The target is a 2OG-Fe(II) oxygenase.

Target sequence: MNPVIIDGFLKHDEFKKLQTYMMSPDFQWRFMPVISHINEKGNKFQFVHLFYQNCKPISPDYSILTPVFRAINMKSLYRIKSNLLTRTPEIVENDFHYDVSDFTPEQAKHWTTSILYINSNNGYTKFETGEKIESVENRLITFSANLRHTGASCSDERSRVVINFNYFT

Starting binder sequence: MSERLEIAKKILKKILRRRRRRRDGGDFDEFDQNQISFLIAILQALAKDGDEDASELLEELQKLRR

Predicted complex (target, then binder):
């Protein structure tokens, strides 16, 4: 199944407010010494911010997501997490994964993943099918959570920032 | 009974079997905490669609998390 792509997803002013805050010094990122899994090699790392986990909001910044919730009817939420990959000299693709490793493909097919791209850069999301989706600010892509994918770092900006939503429709 | 409800019931049975095997009142491990969160999310979606069986299971499951 191919991802659905929507450009210009949020109203311009609402998107710029979200982008400016998430990319400011005031937005808190937690260092994670792995990208895909704890045993991966290559000294890979990322930064994360968890908005929603364990059936509740866990971030003091949860309310910045309100424009997204107005635009998408998410009947129930599983996890909302933003990721920041720092720039690398050349684009680095990471291992393909499911967003939540504790589930079988049959379990995962019942929920939906959306990714909101916060900044434009030459990194991308790549699916096992080979399709690449460029990082374009205010782009939303939506696909079934049982579709394996990976993120690729950027080489032309300081970072690549996305918000990942896992939910039921 | 929907496919989502059948999957939810299978997951719950496995969680309860793993809980019974634990001795000394152990808490749910991270794997089962994630499975419970998935279960709550899928049951919430079903309850919003009016599934009464899902609503009853959701109440039972939330008691287990206490």
């Amino acid at each position: 199944m191919n991802p659905v792509i929507i450009d210009g997803f949020l109203k311009h002013d609402e998107f710029k407010k979200l982008q400016t805050y998430m990319m400011s010094p005031d937005f808190q990122w937690r260092f994670m010494p792995v990208i895909s899994h704890i045993n991966e090699k290559g000294n890979k790392f990322q930064f994360v911010h968890l908005f929603y986990q364990n059936c509740k909001p866990i971030s003091p910044d949860y309310s910045i997501l309100t424009p997204v919730f107005r635009a998408i009817n998410m009947k129930s939420l599983y996890r909302i997490k933003s990721n920041l990959l720092t720039r690398t000299p050349e684009i680095v693709e990471n291992d393909f994964h499911y967003d939540v490793s504790d589930f079988t493909p049959e379990q995962a097919k019942h929920w939906t993943t959306s990714i909101l791209y916060i900044n434009s850069n030459n990194g991308y999301t790549k699916f096992e099918t080979g399709e690449k989706i460029e990082s374009v600010e205010n782009r939303l892509i939506t696909f079934s959570a049982n579709l394996r994918h990976t993120g690729a770092s950027c080489s032309d900006e300081r970072s690549r920032v996305v918000i990942n939503f896992n939910y039921f429709t | 009974m929907s496919e989502r409800l059948e999957i939810a019931k299978k997951i719950l049975k496995k969680i309860l079997r793993r809980r019974r095997r634990r001795r000394d009142g152990g808490d749910f491990d991270e794997f089962d905490q994630n499975q419970i969160s998935f279960l709550i999310a899928i049951l919430q979606a079903l309850a919003k669609d009016g599934d009464e069986d899902a609503s009853e299971l959701l109440e039972e499951l939330q008691k287990l998390r206490r």

All structures and binding changes here are computed predictions, not laboratory measurements.

Problem: How should a binder mutant with aspartate in place of Asn34 rank in predicted binding against the baseline, the best design so far?

Solution: Above it, so this mutant becomes the baseline. Asn34, on the binder's second helix, hydrogen-bonds to the target's Asp102. Aspartate instead hydrogen-bonds to the target's Tyr78 and rests against it. A carboxylate is a good acceptor for a tyrosine hydroxyl, which may explain the gain, although several other contacts also shift.

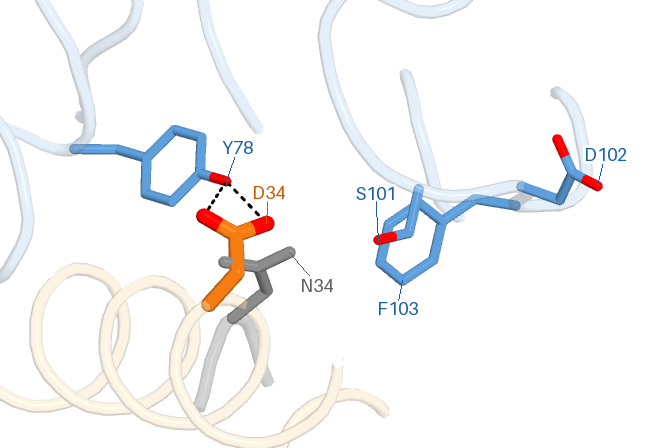
Aspartate in place of Asn34 near the target's Tyr78 and Asp102, with the old side chain gray, the new one orange and target residues blue. Here and below, any dashes link polar atoms that lie close in one sampled model; the text goes by what most predictions agree on, which may be fewer bonds.

Problem: Would asparagine in place of Lys10, with glutamate in place of Asp49, be a gain or a loss for binding?

Solution: A large predicted loss, so the baseline stands. Lys10, on the first helix, has no stable target contact, while Asp49, on the second, forms a salt bridge with the target's Lys75. Glutamate keeps the charge, yet the mutant cannot be placed reliably on the target. The contacts do not reveal why.

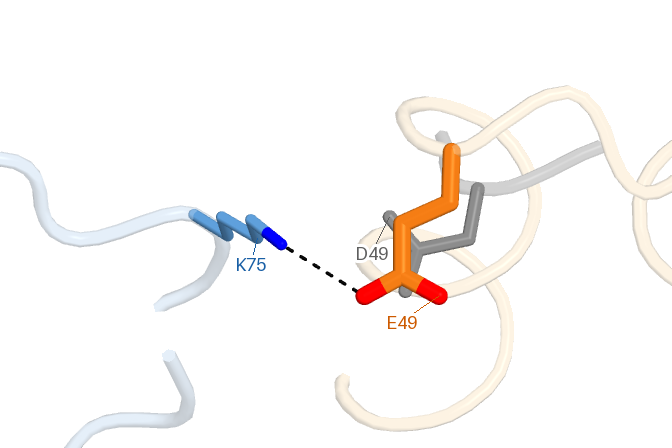
Glutamate in place of Asp49, with the target's Lys75.

Problem: Does phenylalanine in place of Ala41, with alanine in place of Ile42, weaken the binder's hold?

Solution: Yes, the predicted hold is much weaker. Both second-helix residues touch the target's Phe168, and Ala41 also meets its Tyr78 and makes a backbone hydrogen bond to its Ser76. No trustworthy bound arrangement emerges. A ring may not fit at 41, or shrinking 42 may leave a gap.

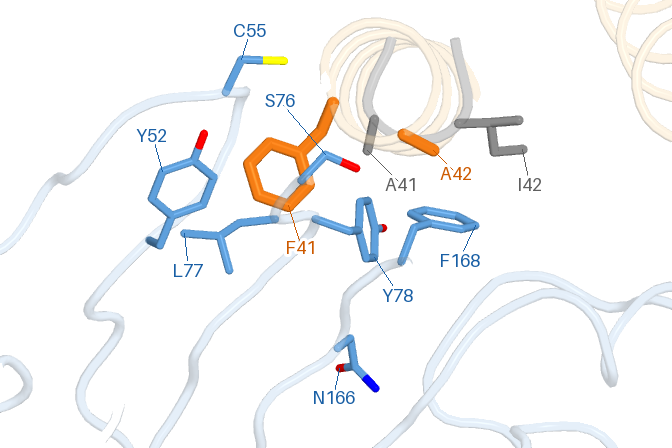
Phenylalanine in place of Ala41 and alanine in place of Ile42, overlaid on the earlier design's pose near the target's Ser76, Tyr78 and Phe168.

Problem: Does tyrosine in place of Ala45 reduce affinity?

Solution: Yes, predicted affinity falls sharply. Ala45, a turn further along the second helix, lies against the target's Phe168. With tyrosine, the binder's position becomes uncertain, suggesting that the helix runs too close to the target here to admit a ring.

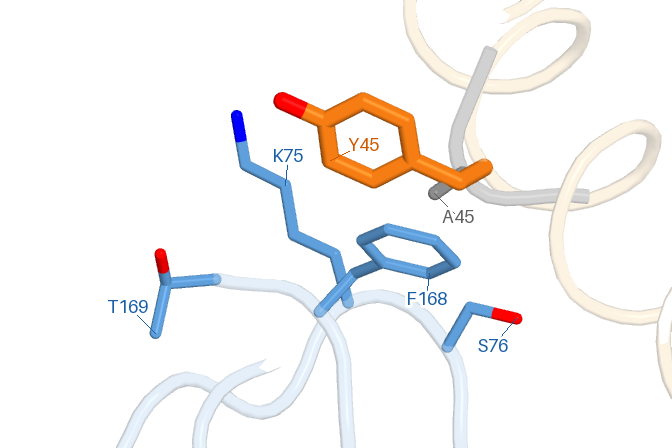
Tyrosine in place of Ala45, near the target's Lys75 and Phe168.

Problem: True or false: the mutant with lysine in place of Gln35 binds less tightly than the baseline.

Solution: False; it is predicted to bind more tightly and becomes the baseline. Gln35, on the second helix, only grazes the target's Phe103. Lysine forms a salt bridge with the target's Asp102 and a hydrogen bond to the backbone of its Ser101. A long, positive side chain seems to suit this acidic loop, even though the binder's Arg65 loses its contacts.

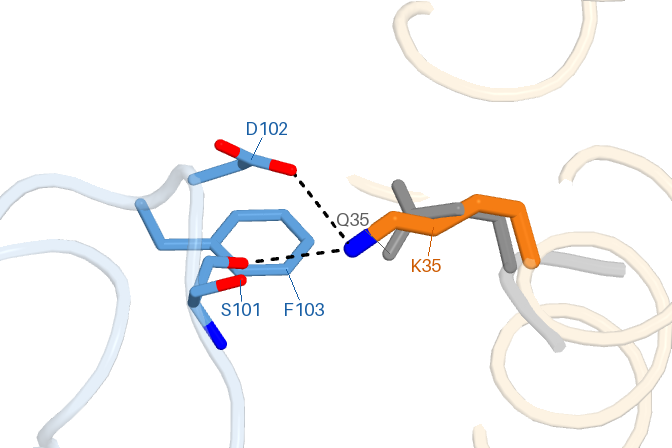
Lysine in place of Gln35, with the target's Ser101, Asp102 and Phe103.

Problem: Suppose only mutants that improve binding are worth making. Does valine in place of Ile7 qualify?

Solution: It does not; predicted binding goes down. Ile7, on the first helix, nestles against the target's Phe103, Gln107 and His110. Valine, one carbon smaller, no longer reaches His110, so it probably fills the site less well.

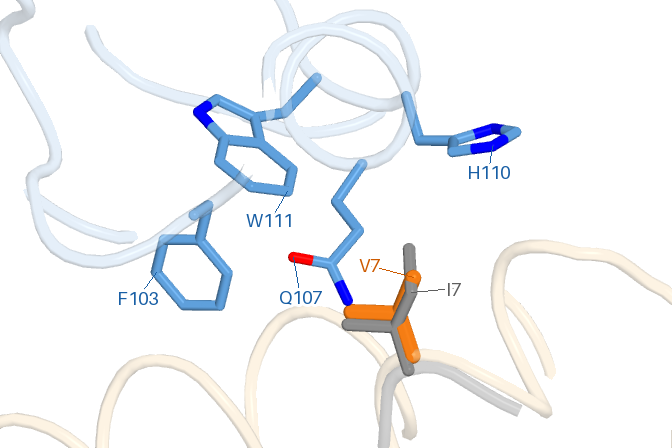
Valine in place of Ile7, near the target's Phe103, Gln107 and His110.

Problem: Where should a mutant with lysine in place of Phe31 rank against the baseline?

Solution: Below it in predicted binding. Phe31, on the second helix, just brushes the target's Asp102, and lysine finds no lasting partner. The binder's Asp34 also loses its hydrogen bond to the target's Tyr78, so the cost may be indirect. A nearby acid does not guarantee a salt bridge.

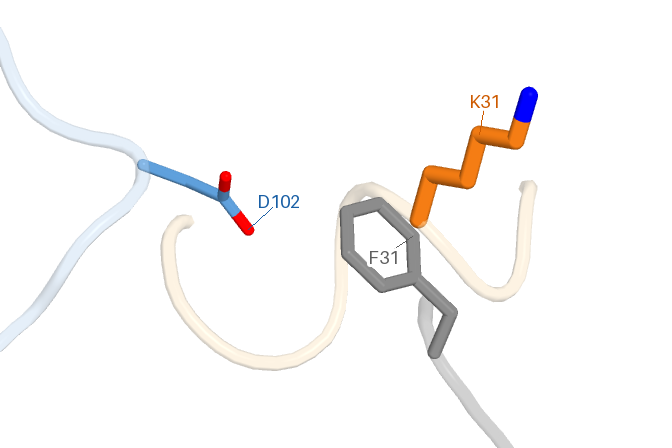
Lysine in place of Phe31, with the target's Asp102.

Problem: Would phenylalanine in place of Ile42, with arginine in place of Gln44, help or hurt binding?

Solution: The pair is predicted to hurt it greatly. Position 42 still meets the target's Phe168. At 44, also on the second helix, a faint contact with the target's Ser76 spreads to its Tyr52 and Cys55. Meanwhile the binder's Glu3 and Arg4 lose hydrogen bonds to the target's His110. Added bulk may dislodge the first helix, but neither edit can be singled out.

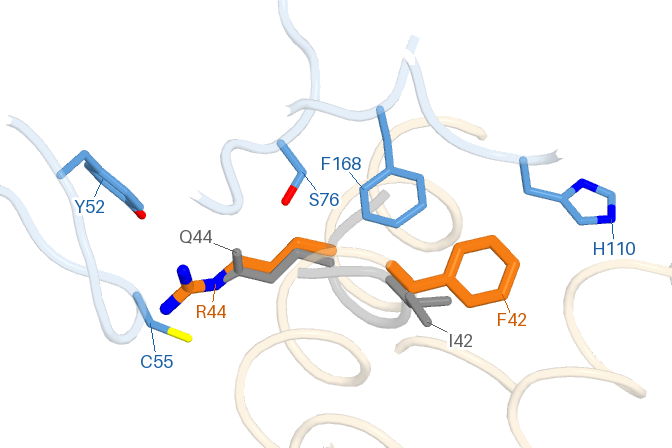
Phenylalanine in place of Ile42 and arginine in place of Gln44, near the target's Tyr52, Cys55, Ser76 and Phe168.

Problem: Does leucine in place of Phe38 loosen the binder's grip?

Solution: Yes, the modelled grip is far looser. Phe38 projects from the second helix into a largely aromatic pocket formed by the target's Tyr78, Val100, Phe103, Trp111 and Phe168. Leucine loses Val100, and the binder's Ala45 leaves the target's Phe168. Being hydrophobic is apparently not enough here.

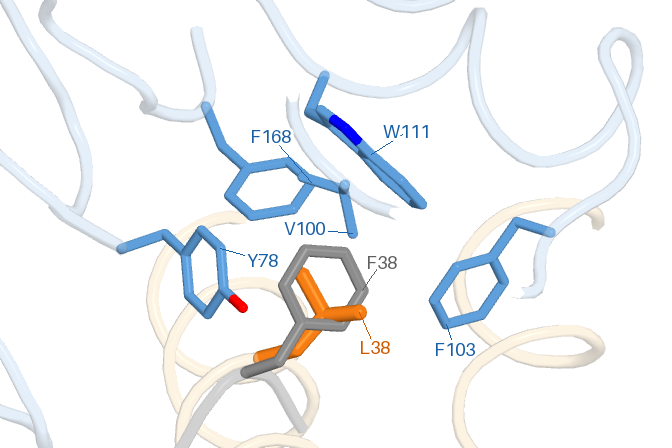
Leucine in place of Phe38, among the target's Tyr78, Val100, Phe103, Trp111 and Phe168.

Problem: Does tryptophan in place of Phe38 lower affinity?

Solution: Yes, computed affinity drops steeply. The larger ring meets the same aromatic residues but also misses the target's Val100, and the salt bridge from the binder's Lys35 to the target's Asp102 breaks. Tryptophan may sit differently and displace the helix.

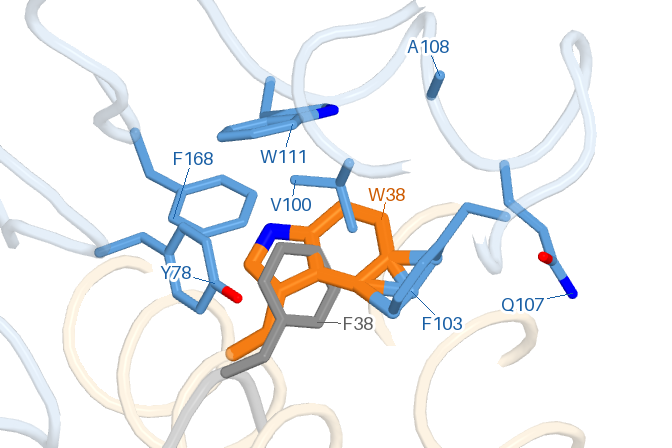
Tryptophan in place of Phe38, near the target's Tyr78, Val100, Phe103, Trp111 and Phe168.

Problem: True or false: histidine in place of Phe38 gives looser binding than the baseline.

Solution: True; predicted binding is much looser. Histidine adds hydrogen bonds to the target's Tyr78 and Trp111 but gives up its Val100 and Phe168. Those bonds seem not to repay the burial of a smaller, polar ring in an oily pocket.

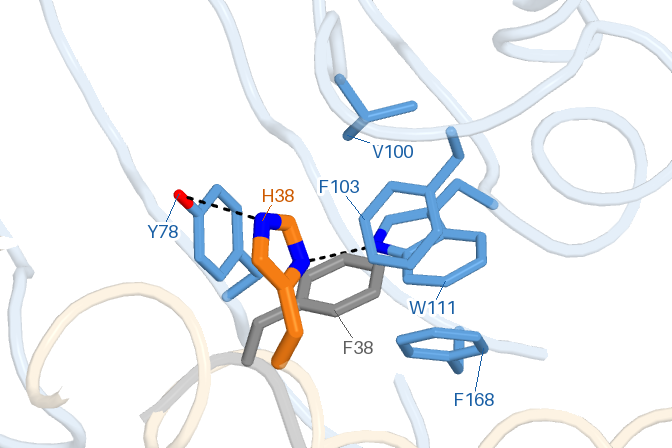
Histidine in place of Phe38, with the target's Tyr78, Val100, Trp111 and Phe168.

Problem: If the budget covers only improvements, does tyrosine in place of Ile7 make the cut?

Solution: No; predicted binding goes far down. Tyrosine keeps the target's Gln107 and His110 but loses its Phe103, as does the binder's Ile11. Taken with valine, this suggests a site that suits isoleucine's size and shape.

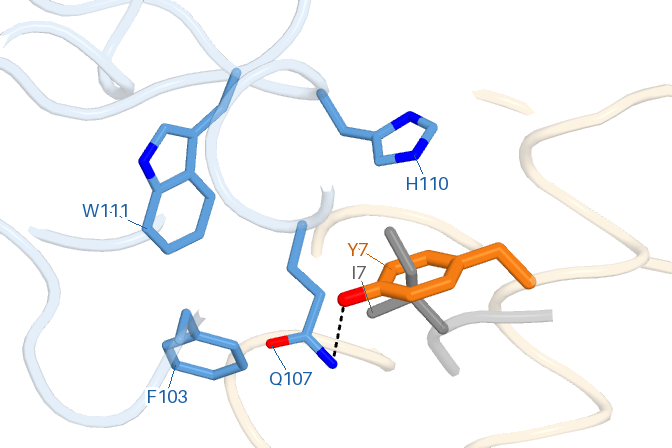
Tyrosine in place of Ile7, near the target's Phe103, Gln107 and His110.

Problem: How should a mutant with phenylalanine in place of Ile11 and proline in place of Ile42 rank?

Solution: Far below the baseline in predicted binding. Ile11, on the first helix, touches the target's Phe103, and Ile42 its Phe168. The mutant has no dependable bound position. Proline tends to disrupt helices and is a natural suspect, but the ring at 11 may contribute.

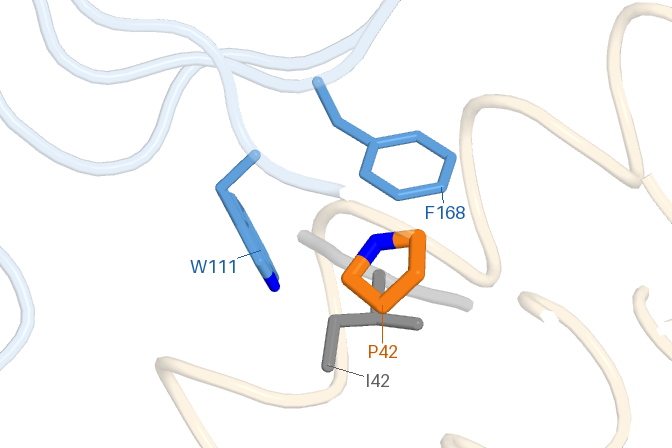
Proline in place of Ile42, with the target's Trp111 and Phe168.

Problem: Is lysine in place of Arg4, with arginine in place of Ile7, a gain or a loss?

Solution: A heavy predicted loss. Arg4, on the first helix, hydrogen-bonds to the backbone of the target's His110 and Thr169 and leans on its His110 and Phe168. The mutant's placement is unreliable. Lysine may fail to bridge those backbone groups, and arginine at 7 brings charge to a partly hydrophobic site; either could be responsible.

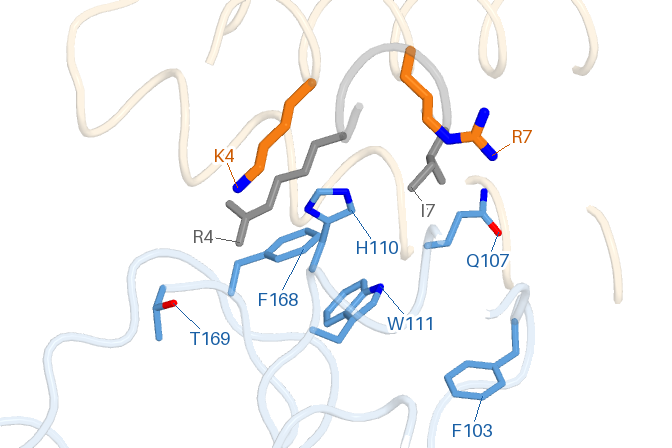
Lysine in place of Arg4 and arginine in place of Ile7, near the target's Phe103, His110, Phe168 and Thr169.

Problem: Does tyrosine in place of Arg4 weaken the hold on the target?

Solution: Yes, the expected hold is far weaker, and no convincing complex forms in the prediction. This lone edit shows that position 4 matters. Tyrosine probably cannot reproduce the hydrogen bonds that arginine's branched tip donates to the target's backbone.

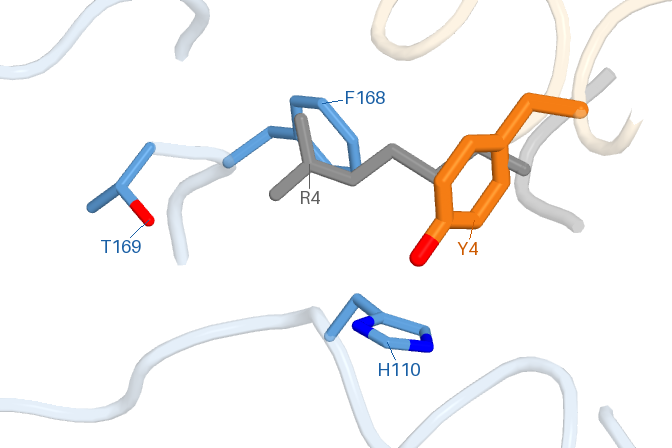
Tyrosine in place of Arg4, with the target's His110, Phe168 and Thr169.

Problem: Does phenylalanine in place of Leu12, with leucine in place of Ile42, reduce affinity?

Solution: No, it raises predicted affinity, and both edits enter the baseline. Position 12, on the first helix, has no stable target contact before or after, and leucine meets the target's Phe168 as isoleucine does. The contacts do not explain the gain. Leucine's stronger helix preference or better packing within the binder might, but neither edit is tested alone.

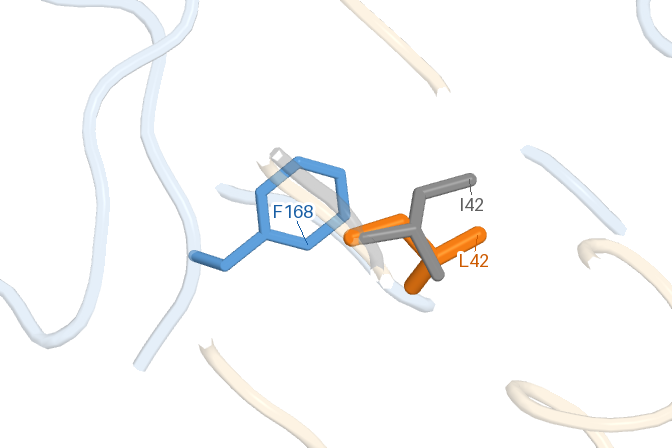
Leucine in place of Ile42, with the target's Phe168.

Problem: True or false: a mutant with valine in place of Ile7 and lysine in place of Gln33 binds less tightly than the baseline.

Solution: True, as modelled. Ile7 now touches the target's Gln107, His110 and Trp111, and valine retains only Gln107. Position 33, on the second helix, skims the target's Asn54 either way. Valine is the likelier cause, since it also lowers predicted binding alone in an earlier baseline.

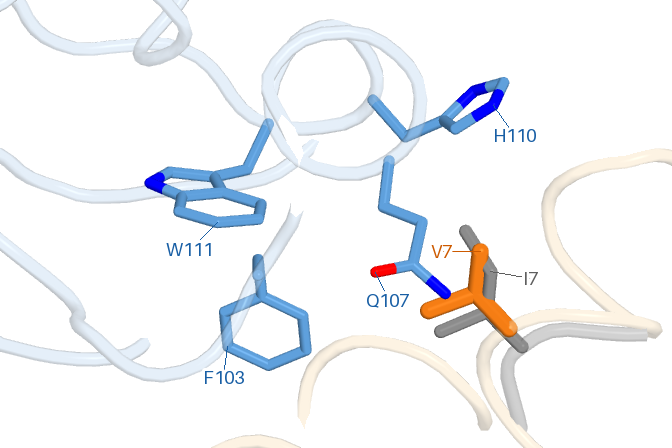
Valine in place of Ile7, near the target's Gln107, His110 and Trp111.

Problem: With funds only for better binders, does glutamate in place of Asp34, with glutamate in place of Lys48, qualify?

Solution: It does not; predicted binding declines. The longer acid at 34 loses the hydrogen bond to the target's Tyr78. At 48, late in the second helix, glutamate still touches the target's Lys75 but cannot donate lysine's hydrogen bond to its backbone. Either loss could matter.

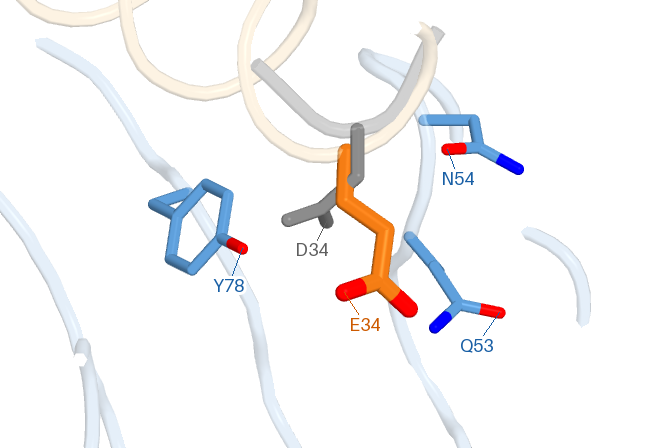
Glutamate in place of Asp34, with the target's Asn54 and Tyr78.

Problem: How should a mutant with tyrosine in place of Phe38 rank against the baseline?

Solution: Far below it in predicted binding. Tyrosine gains a hydrogen bond to the backbone of the target's Gln107 but, like every replacement tried here, loses its Val100. The binder's Ile7 and Ile11 also shed contacts. Even an added hydroxyl appears to upset the fit.

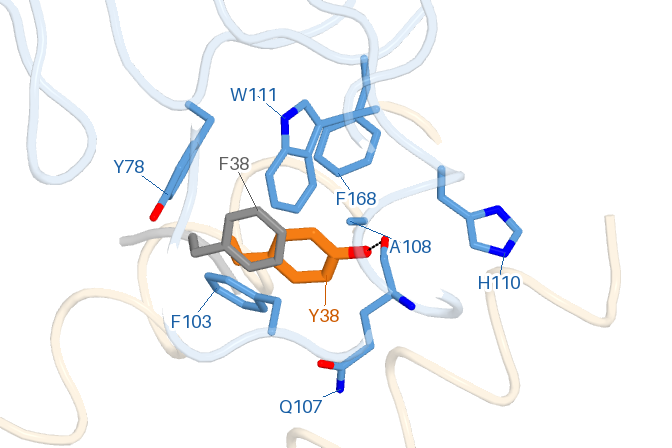
Tyrosine in place of Phe38, near the target's Tyr78, Phe103, Gln107, Trp111 and Phe168.

The best design carries phenylalanine in place of Leu12, aspartate in place of Asn34, lysine in place of Gln35 and leucine in place of Ile42. It is predicted to bind far better than the starting design, with a confidently modelled interface.

Final binder sequence: MSERLEIAKKIFKKILRRRRRRRDGGDFDEFDQDKISFLIALLQALAKDGDEDASELLEELQKLRR

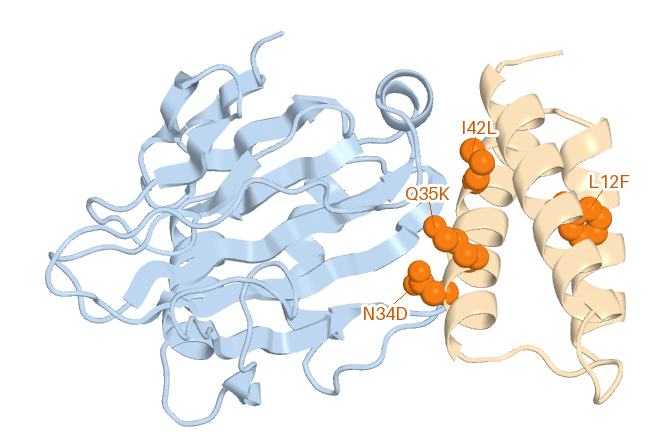
The final complex, with the target pale blue, the binder pale orange and side chains that differ from the start as orange spheres.

For this target, the predictions favor a second helix anchored by phenylalanine at binder position 38, in the pocket of the target's Tyr78, Val100, Phe103, Trp111 and Phe168. Beside the target's Phe168, they favor alanine at 45 and, less certainly because these positions change only in paired edits, alanine at 41 and leucine at 42, the latter accompanied by phenylalanine at 12. On the first helix, they favor arginine at 4 for the backbone of the target's His110 and Thr169, and isoleucine at 7 against its Gln107 and His110.

Around this core, the predictions favor well-placed charges: aspartate at binder position 34 for the target's Tyr78 and lysine at 35 for its Ser101 and Asp102. The binder's Lys48 and Asp49, which engage the target's Lys75, are worth keeping, though neither is tested alone. The predictions argue against rings at 4, 7 and 45, a smaller side chain at 7, lysine at 31, and trading the fit of Phe38 for extra hydrogen bonds.